Tuning a minibinder against a bacterial exo-alpha-sialidase

The target is a bacterial exo-alpha-sialidase, or possibly one domain of it, an enzyme that trims terminal sialic acids from glycans. The site consists of several beta strands, including the very start of the chain, and neighbouring loops.

Target sequence: MCVFDGRYYLTLRADHSAFVTRSEDGLTFEPIREWTFDDGEVLGSYNTQQHWVTIGGGLFLVYTRKGADNDHIMRHRAPLFIGQVNPETLQVIRKTERILIPENHATLGNSGVCHISDNEAWVTCGEGLISRGKRKGERNNVLFVKITTE

Starting binder, 63 residues: MDDSDAKLIRAKFPMENGEEMVITAYLYPDGSLRLLKYEPASKYSPAQLRRFNRERRAAAEAQ

The two are predicted to dock like this:
Amino acid sequence: MCVFDGRYYLTLRADHSAFVTRSEDGLTFEPIREWTFDDGEVLGSYNTQQHWVTIGGGLFLVYTRKGADNDHIMRHRAPLFIGQVNPETLQVIRKTERILIPENHATLGNSGVCHISDNEAWVTCGEGLISRGKRKGERNNVLFVKITTE
Amino acid sequence: MDDSDAKLIRAKFPMENGEEMVITAYLYPDGSLRLLKYEPASKYSPAQLRRFNRERRAAAEAQ
């Protein structure tokens, strides 16, 4: 749950989809809707971690998704993306999508976010499973990414 | 909205600081939620959290 411009935003994962909703009071939430890009294409983020980031007066989502040449990664858990969210439409603005952590033969999970200032946030993430059924030689690093605005 | 038509769900969600919480909420047939409580996800085992996720999915699909 994230507070942005006096409203409450909630992201929920599901096995084959992910959902977003909004509330004026943090208790009663509008009908959940599937995450999409602003062109209406389903985001493809499912059964994976999602995190809000608020920096530079903007609302952002950190996520993983299918459709990133990543069918070899369990549940498409790499690369890690960031995209700006339109707070009125609850859609990810496609042209703002950027890779935060590229695919490197590992799944990404156990994420954390620290908002340092209005213009700086830190994202931490664990590396895990390389692919379905294989774990030999796998790294178990904790990764760190700094997100800044100008 | 009639609460008898709602399903009780528990779901993990991230706070803005990335801290994961578990909500207990009513899921209504129109897809809206009424939040009853939430608590740190660390209160639950990984197995319990996986079970909540399966139960929430089943509840959403049944509606």

None of these binders has been made or assayed, and all structures and outcomes are computed.

The binder meets the site with three strands, connecting loops and a helix. Its first strand forms a backbone hydrogen bond with target Met1, while its third pairs with the target's stretch from Leu27 to Ile32. Each round makes substitutions in the binder and compares the result with the baseline, the best design so far.

Round 1 makes p.Glu20Lys and p.Ser32Asp, giving a far poorer predicted binder. Binder Glu20, on the second strand, has no steady target contact, while Ser32, on the third, rests against target Pro31. The variant cannot be placed reliably, so its contacts are unknown. Burying a charge beside proline may be costly.

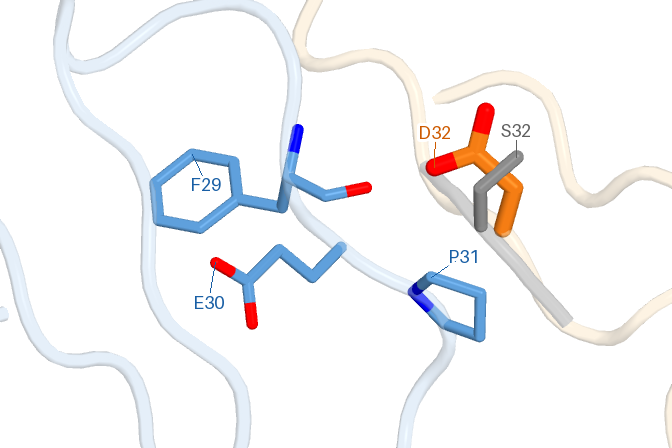
Overlay of p.Ser32Asp on the baseline pose near target Phe29, Glu30 and Pro31, with the old side chain gray, the new one orange and target residues blue. Each close-up shows one of several predicted models, with close polar atoms joined by dashes; the text follows the consensus of the predictions, so the two can differ.

Round 2, with p.Glu16Ala and p.Arg56Phe, underperforms badly in silico. Binder Glu16, in a loop, hydrogen-bonds to target Met1 through its backbone and lies against Cys2 and His115. Arg56, on the helix, only grazes target Arg13 and Ala14. No dependable pose emerges. Alanine would give up most of the loop residue's packing, though the two effects cannot be separated here.

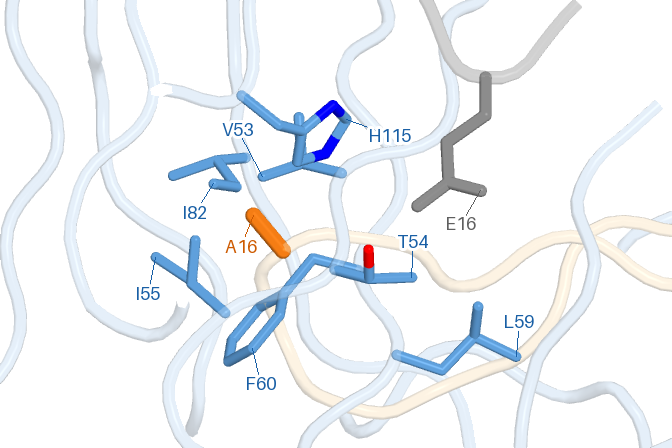
Overlay of p.Glu16Ala on the baseline pose near target Val53, Thr54 and His115.

In round 3, p.Ser32Ala and p.Arg56Lys have a negative predicted effect. The binder loses a hydroxyl beside target Pro31 and keeps a positive charge near target Arg13. Both changes are conservative, yet the docking becomes uncertain, and the old contacts offer no clear reason.

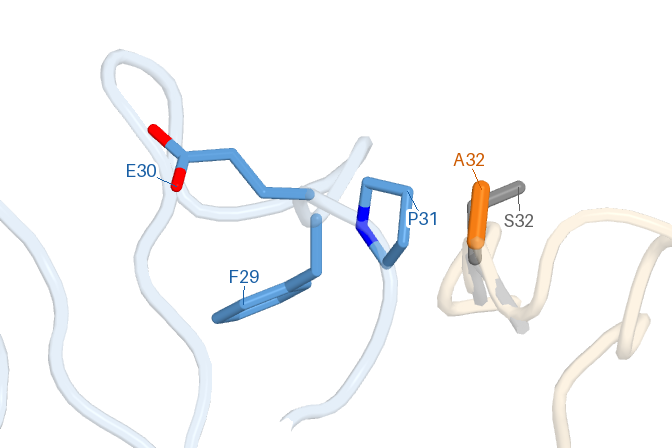
The p.Ser32Ala site with target Phe29, Glu30 and Pro31.

Round 4 brings p.Pro14Gln and p.Leu35Tyr, and the model finds binding far less likely. Binder Pro14, on the first strand, makes a backbone hydrogen bond to target Met1 and nestles against Thr11 and Gln50. Leu35, on the third, pairs with and leans on target Leu27. The new pose is unresolved; flexible glutamine and bulky tyrosine could each disturb a strand pairing.

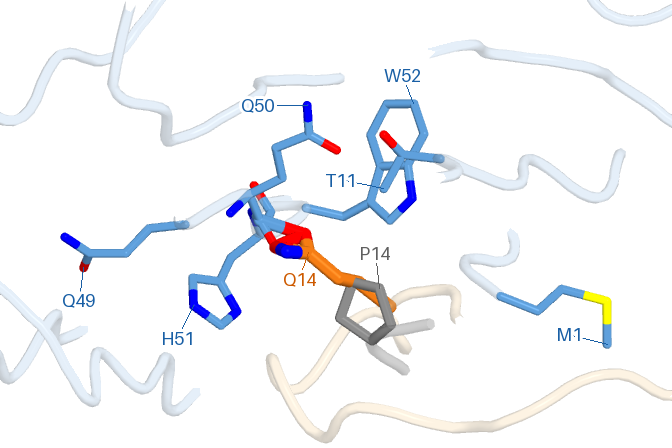
The p.Pro14Gln site with target Met1, Thr11 and Gln50.

Round 5 combines p.Ile23Val and p.Arg56Gln into a poorer predicted binder. Binder Ile23, on the second strand, brushes target Leu12, and valine shortens it by one carbon. Glutamine removes the helix residue's charge but stays polar. No trustworthy complex results, which such light contacts do little to explain.

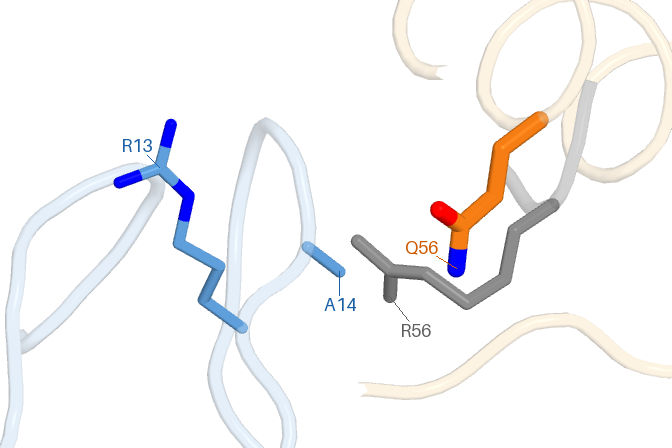
Overlay of p.Arg56Gln on the baseline pose near target Arg13 and Ala14.

For round 6, p.Pro14Thr and p.Met15Asp, the predicted effect is strongly negative. Binder Met15, next to the proline on the first strand, lightly touches target Met1. The model cannot settle on a placement. Aspartate forms strands poorly and is an unlikely partner for methionine, and losing the proline ring may add to the cost.

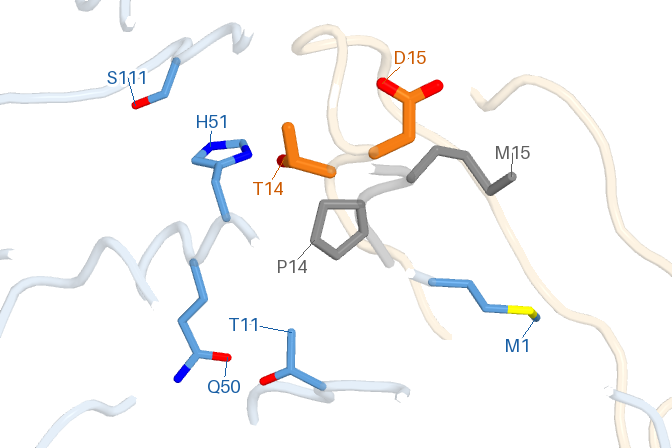
Overlay of p.Pro14Thr and p.Met15Asp on the baseline pose near target Met1, Thr11 and Gln50.

Round 7 introduces p.Asn17Phe and p.Asp30Met and underperforms by a wide margin in silico. Both are binder loop positions, with Asn17 skimming target Val113 and Asp30 skimming target Pro31. The variant has no convincing pose. Asparagine and aspartate often stabilize turns, so the harm may lie in the binder's own shape.

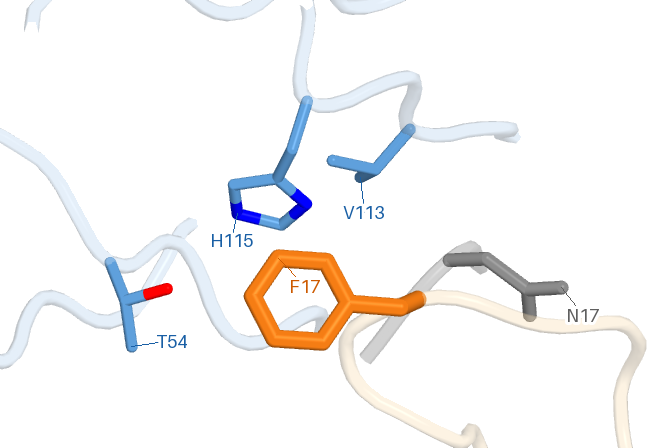
Overlay of p.Asn17Phe on the baseline pose near target Thr54, Val113 and His115.

With p.Ser32Ile and p.Leu33Gly, round 8 is much less likely to bind, by the model. Binder Leu33, on the third strand, shares a backbone hydrogen bond with target Phe29 and packs against target Ile32. The placement is now unreliable. Glycine removes that side chain and may loosen the strand, while isoleucine could crowd target Pro31.

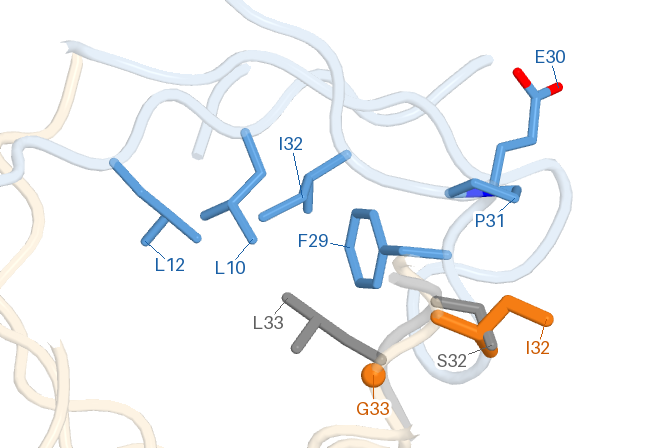
Overlay of p.Ser32Ile and p.Leu33Gly on the baseline pose near target Phe29, Pro31 and Ile32.

Round 9 pairs p.Met15Val with p.Gly18Ile, yielding a much poorer predicted binder. Binder Gly18, on the second strand, sits just within reach of target His51, Ser111, Gly112 and Val113. No firm pose is found. Isoleucine may not fit where glycine does, and valine may fall short of target Met1.

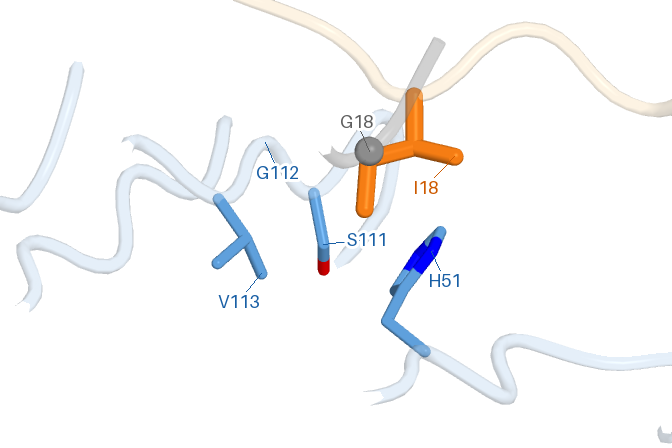
The p.Gly18Ile site with target His51, Ser111, Gly112 and Val113.

Round 10, p.Pro14Ala with p.Glu20Asp, underperforms in silico. Binder position 20 keeps its charge and has no stable contact to lose. Suspicion therefore falls on the missing proline ring beside target Thr11 and Gln50, although the ill-defined complex cannot confirm it.

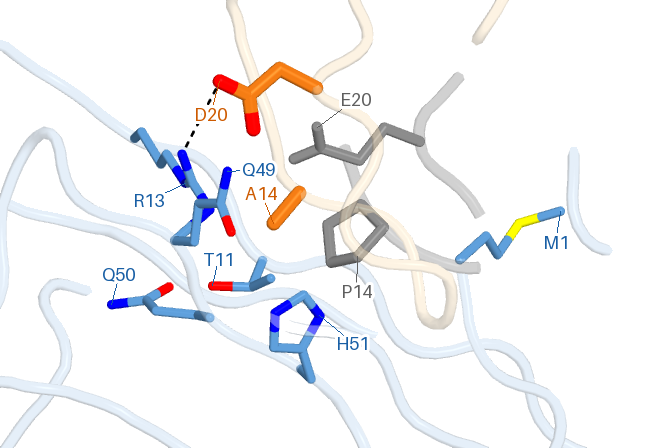
The p.Pro14Ala and p.Glu20Asp sites with target Met1, Thr11, Arg13 and Gln50.

In round 11, p.Pro14Lys and p.Leu33Met probably have a negative predicted effect. The pose shifts. Binder Lys14 leaves target Met1, hydrogen-bonds to the backbones of target Arg13 and Asn47, and packs along Arg13, bringing its charge close to both Arg13 and Arg75. Binder Met33 keeps the bond to target Phe29 but not the packing on Ile32.

Binder Phe13 also trades target Met1 and Leu10 for Leu12 and Phe19, binder Met15 reaches Leu12, and binder Lys12 moves away from the like-charged Arg13. The new repulsion and lost contacts may outweigh these gains.

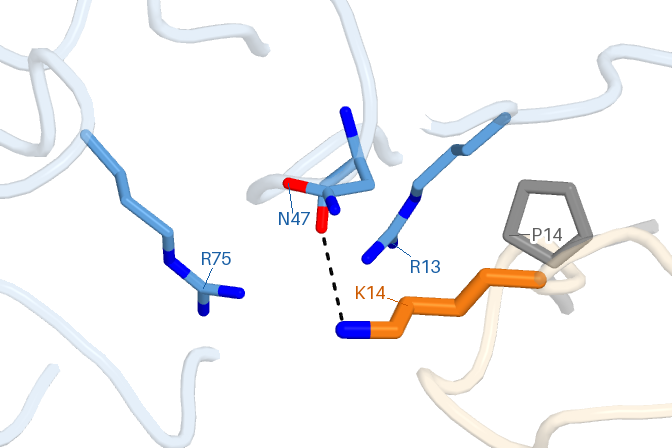
The p.Pro14Lys site near target Arg13, Asn47 and Arg75, with the old binder laid onto the new pose.

Round 12 makes p.Pro14Tyr and p.Arg34Ile, and the model rates binding as less likely. Binder Arg34, on the third strand, has only glancing contact with target Leu27 and Thr28. The variant's position is uncertain. Isoleucine generally suits strands, but tyrosine may be too large for the proline's place.

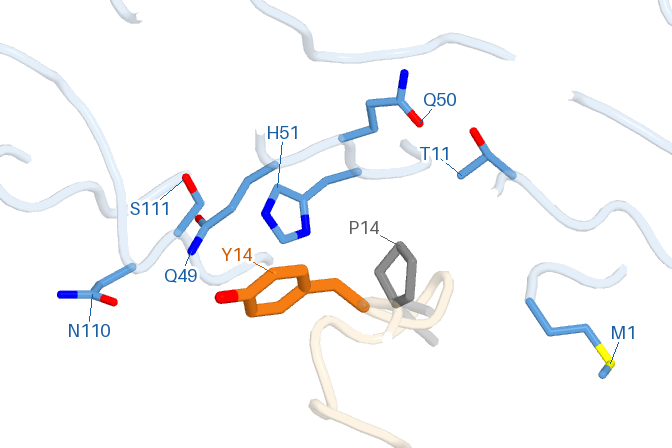
Overlay of p.Pro14Tyr on the baseline pose near target Met1, Thr11 and Gln50.

Round 13 couples p.Pro14Tyr with p.Met15Glu, producing a poorer predicted binder. It too lacks a credible pose. The shared tyrosine is a natural suspect, though a charge beside target Met1 could also hurt.

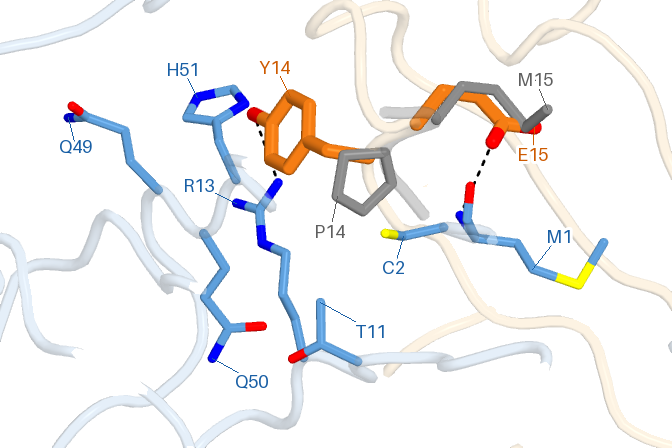
The p.Pro14Tyr and p.Met15Glu sites with target Met1, Cys2, Thr11 and Gln50.

Round 14, with p.Pro14Glu and p.Asn53Arg, has a large negative predicted effect. Binder Asn53, on the helix, lies at the edge of contact with target Arg13, Asp15 and Asn47. The model gives no secure placement. Beyond the loss of proline, the new arginine might repel target Arg13.

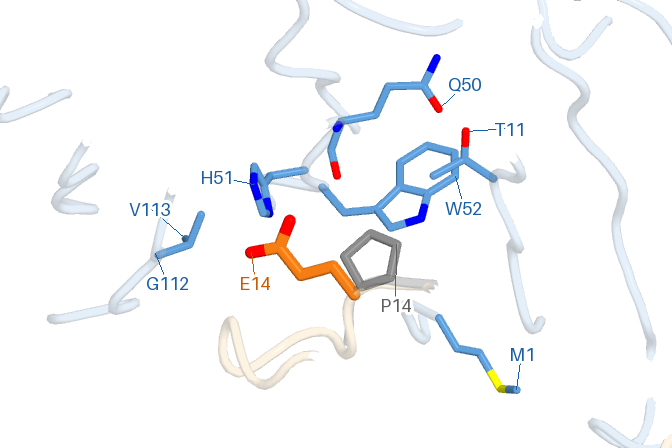
Overlay of p.Pro14Glu on the baseline pose near target Met1, Thr11 and Gln50.

Round 15 makes p.Phe13Ile and p.Arg56Phe, giving a far better predicted binder that becomes the baseline. On the binder's first strand, Phe13 packs against target Met1 and Leu10, and the smaller Ile13 retains Leu10. Where binder Arg56 hardly meets the target, Phe56 settles against target Leu12, Ala14, Phe19 and Ile32.

An aromatic ring plausibly covers this hydrophobic patch better than arginine, lysine or glutamine can. Yet Phe56 is also present in round 2, so it is not sufficient in every setting. It may need binder Glu16 intact, or Ile13 alongside it, and neither substitution can take sole credit.

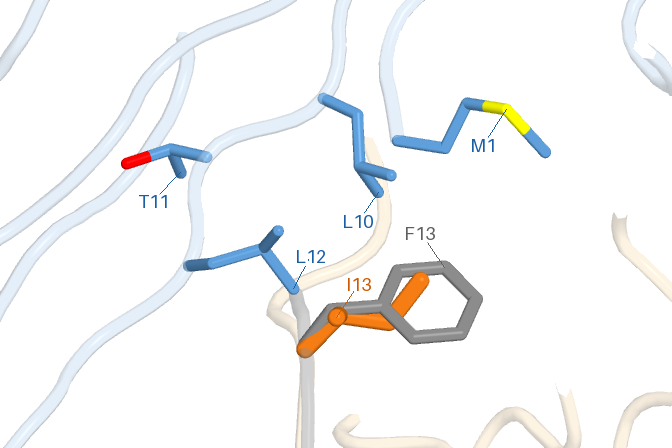
The p.Phe13Ile site with target Met1, Leu10, Thr11 and Leu12.

Round 16 adds p.Leu35Ile and p.Tyr38Gln and outperforms the baseline in silico, so both are carried forward. In the round 15 design, binder Leu35 packs on target Leu27 and Phe29. Ile35 keeps the Phe29 contact and the backbone bond to Leu27. Further along the third strand, Tyr38 rests on target Met1, which Gln38 scarcely reaches.

Binder Arg57 gains packing on target Ala14 as Phe56 loses it, and binder Glu16 loses a hydrogen bond to the backbone of target Val3. These contacts do not explain the gain, though isoleucine's preference for strands may contribute.

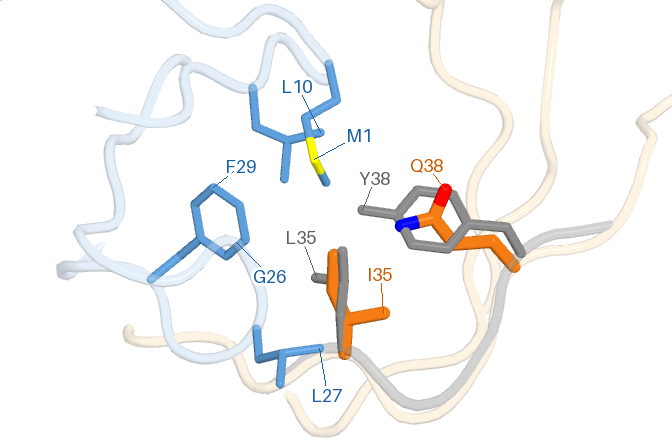
The p.Leu35Ile and p.Tyr38Gln sites with target Met1, Leu27 and Phe29.

Round 17 makes p.Pro14Asp and p.Met15Asp, and the variant is far less likely to bind, by the model. Binder Asp14 keeps the backbone bond to target Met1, forms a salt bridge with Arg13 and touches His51, but gives up proline's packing on Thr11 and Gln50. Binder Ile13 and position 15 both lose their packing on target Met1.

Binder Lys12 gains backbone bonding and packing with target Arg13, and Ile13 reaches target Leu12. On the helix, however, Asn53 loses its bond to target Arg13 and Arg57 its packing on target Ala14. The new salt bridge apparently cannot repay these losses.

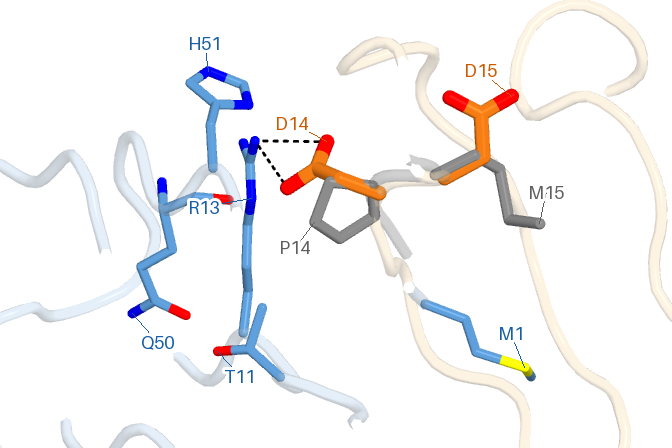
The p.Pro14Asp and p.Met15Asp sites with target Met1, Thr11, Arg13 and His51.

The best design overall comes from round 16 and carries p.Phe13Ile, p.Leu35Ile, p.Tyr38Gln and p.Arg56Phe. It is a far better predicted binder than the starting design, with a confidently modelled interface.

Final binder: MDDSDAKLIRAKIPMENGEEMVITAYLYPDGSLRILKQEPASKYSPAQLRRFNREFRAAAEAQ

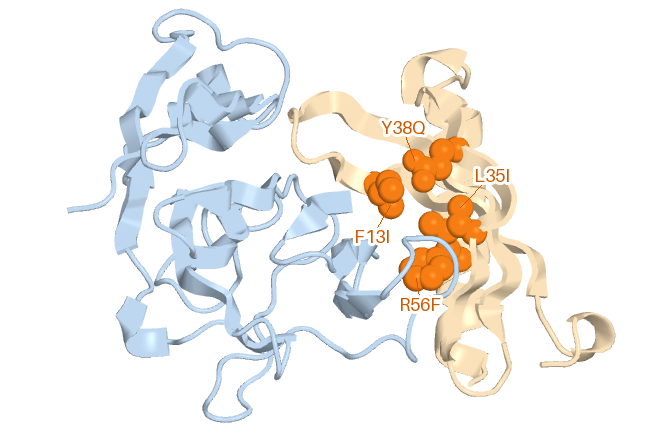
The whole final complex, with the target pale blue, the binder pale orange and side chains that differ from the start as orange spheres.

For this target, the predictions favor backbone pairing supported by hydrophobic packing. Binder Pro14 and Glu16 bond to target Met1, while binder Gly31, Leu33 and Ile35 bond to target Ile32, Phe29 and Leu27, respectively. The favored side chains are aliphatic at binder positions 13, 33 and 35, proline at 14, methionine at 15, glutamate at 16 and a small serine at 32.

On the binder's helix, the predictions favor aromatic Phe56 over target Leu12 and Phe19, with Ala60 also against Phe19. Polar contacts complete this face, as binder Asn53 hydrogen-bonds to target Arg13 and Asn47, and binder Arg57 forms a salt bridge with target Asp15.

The predictions argue against replacing binder Pro14, placing acids at 15, enlarging Gly18, stripping the side chain from 16 or 33, or adding positive charge near target Arg13. Because every round changes two residues, these preferences remain inferences from pairs.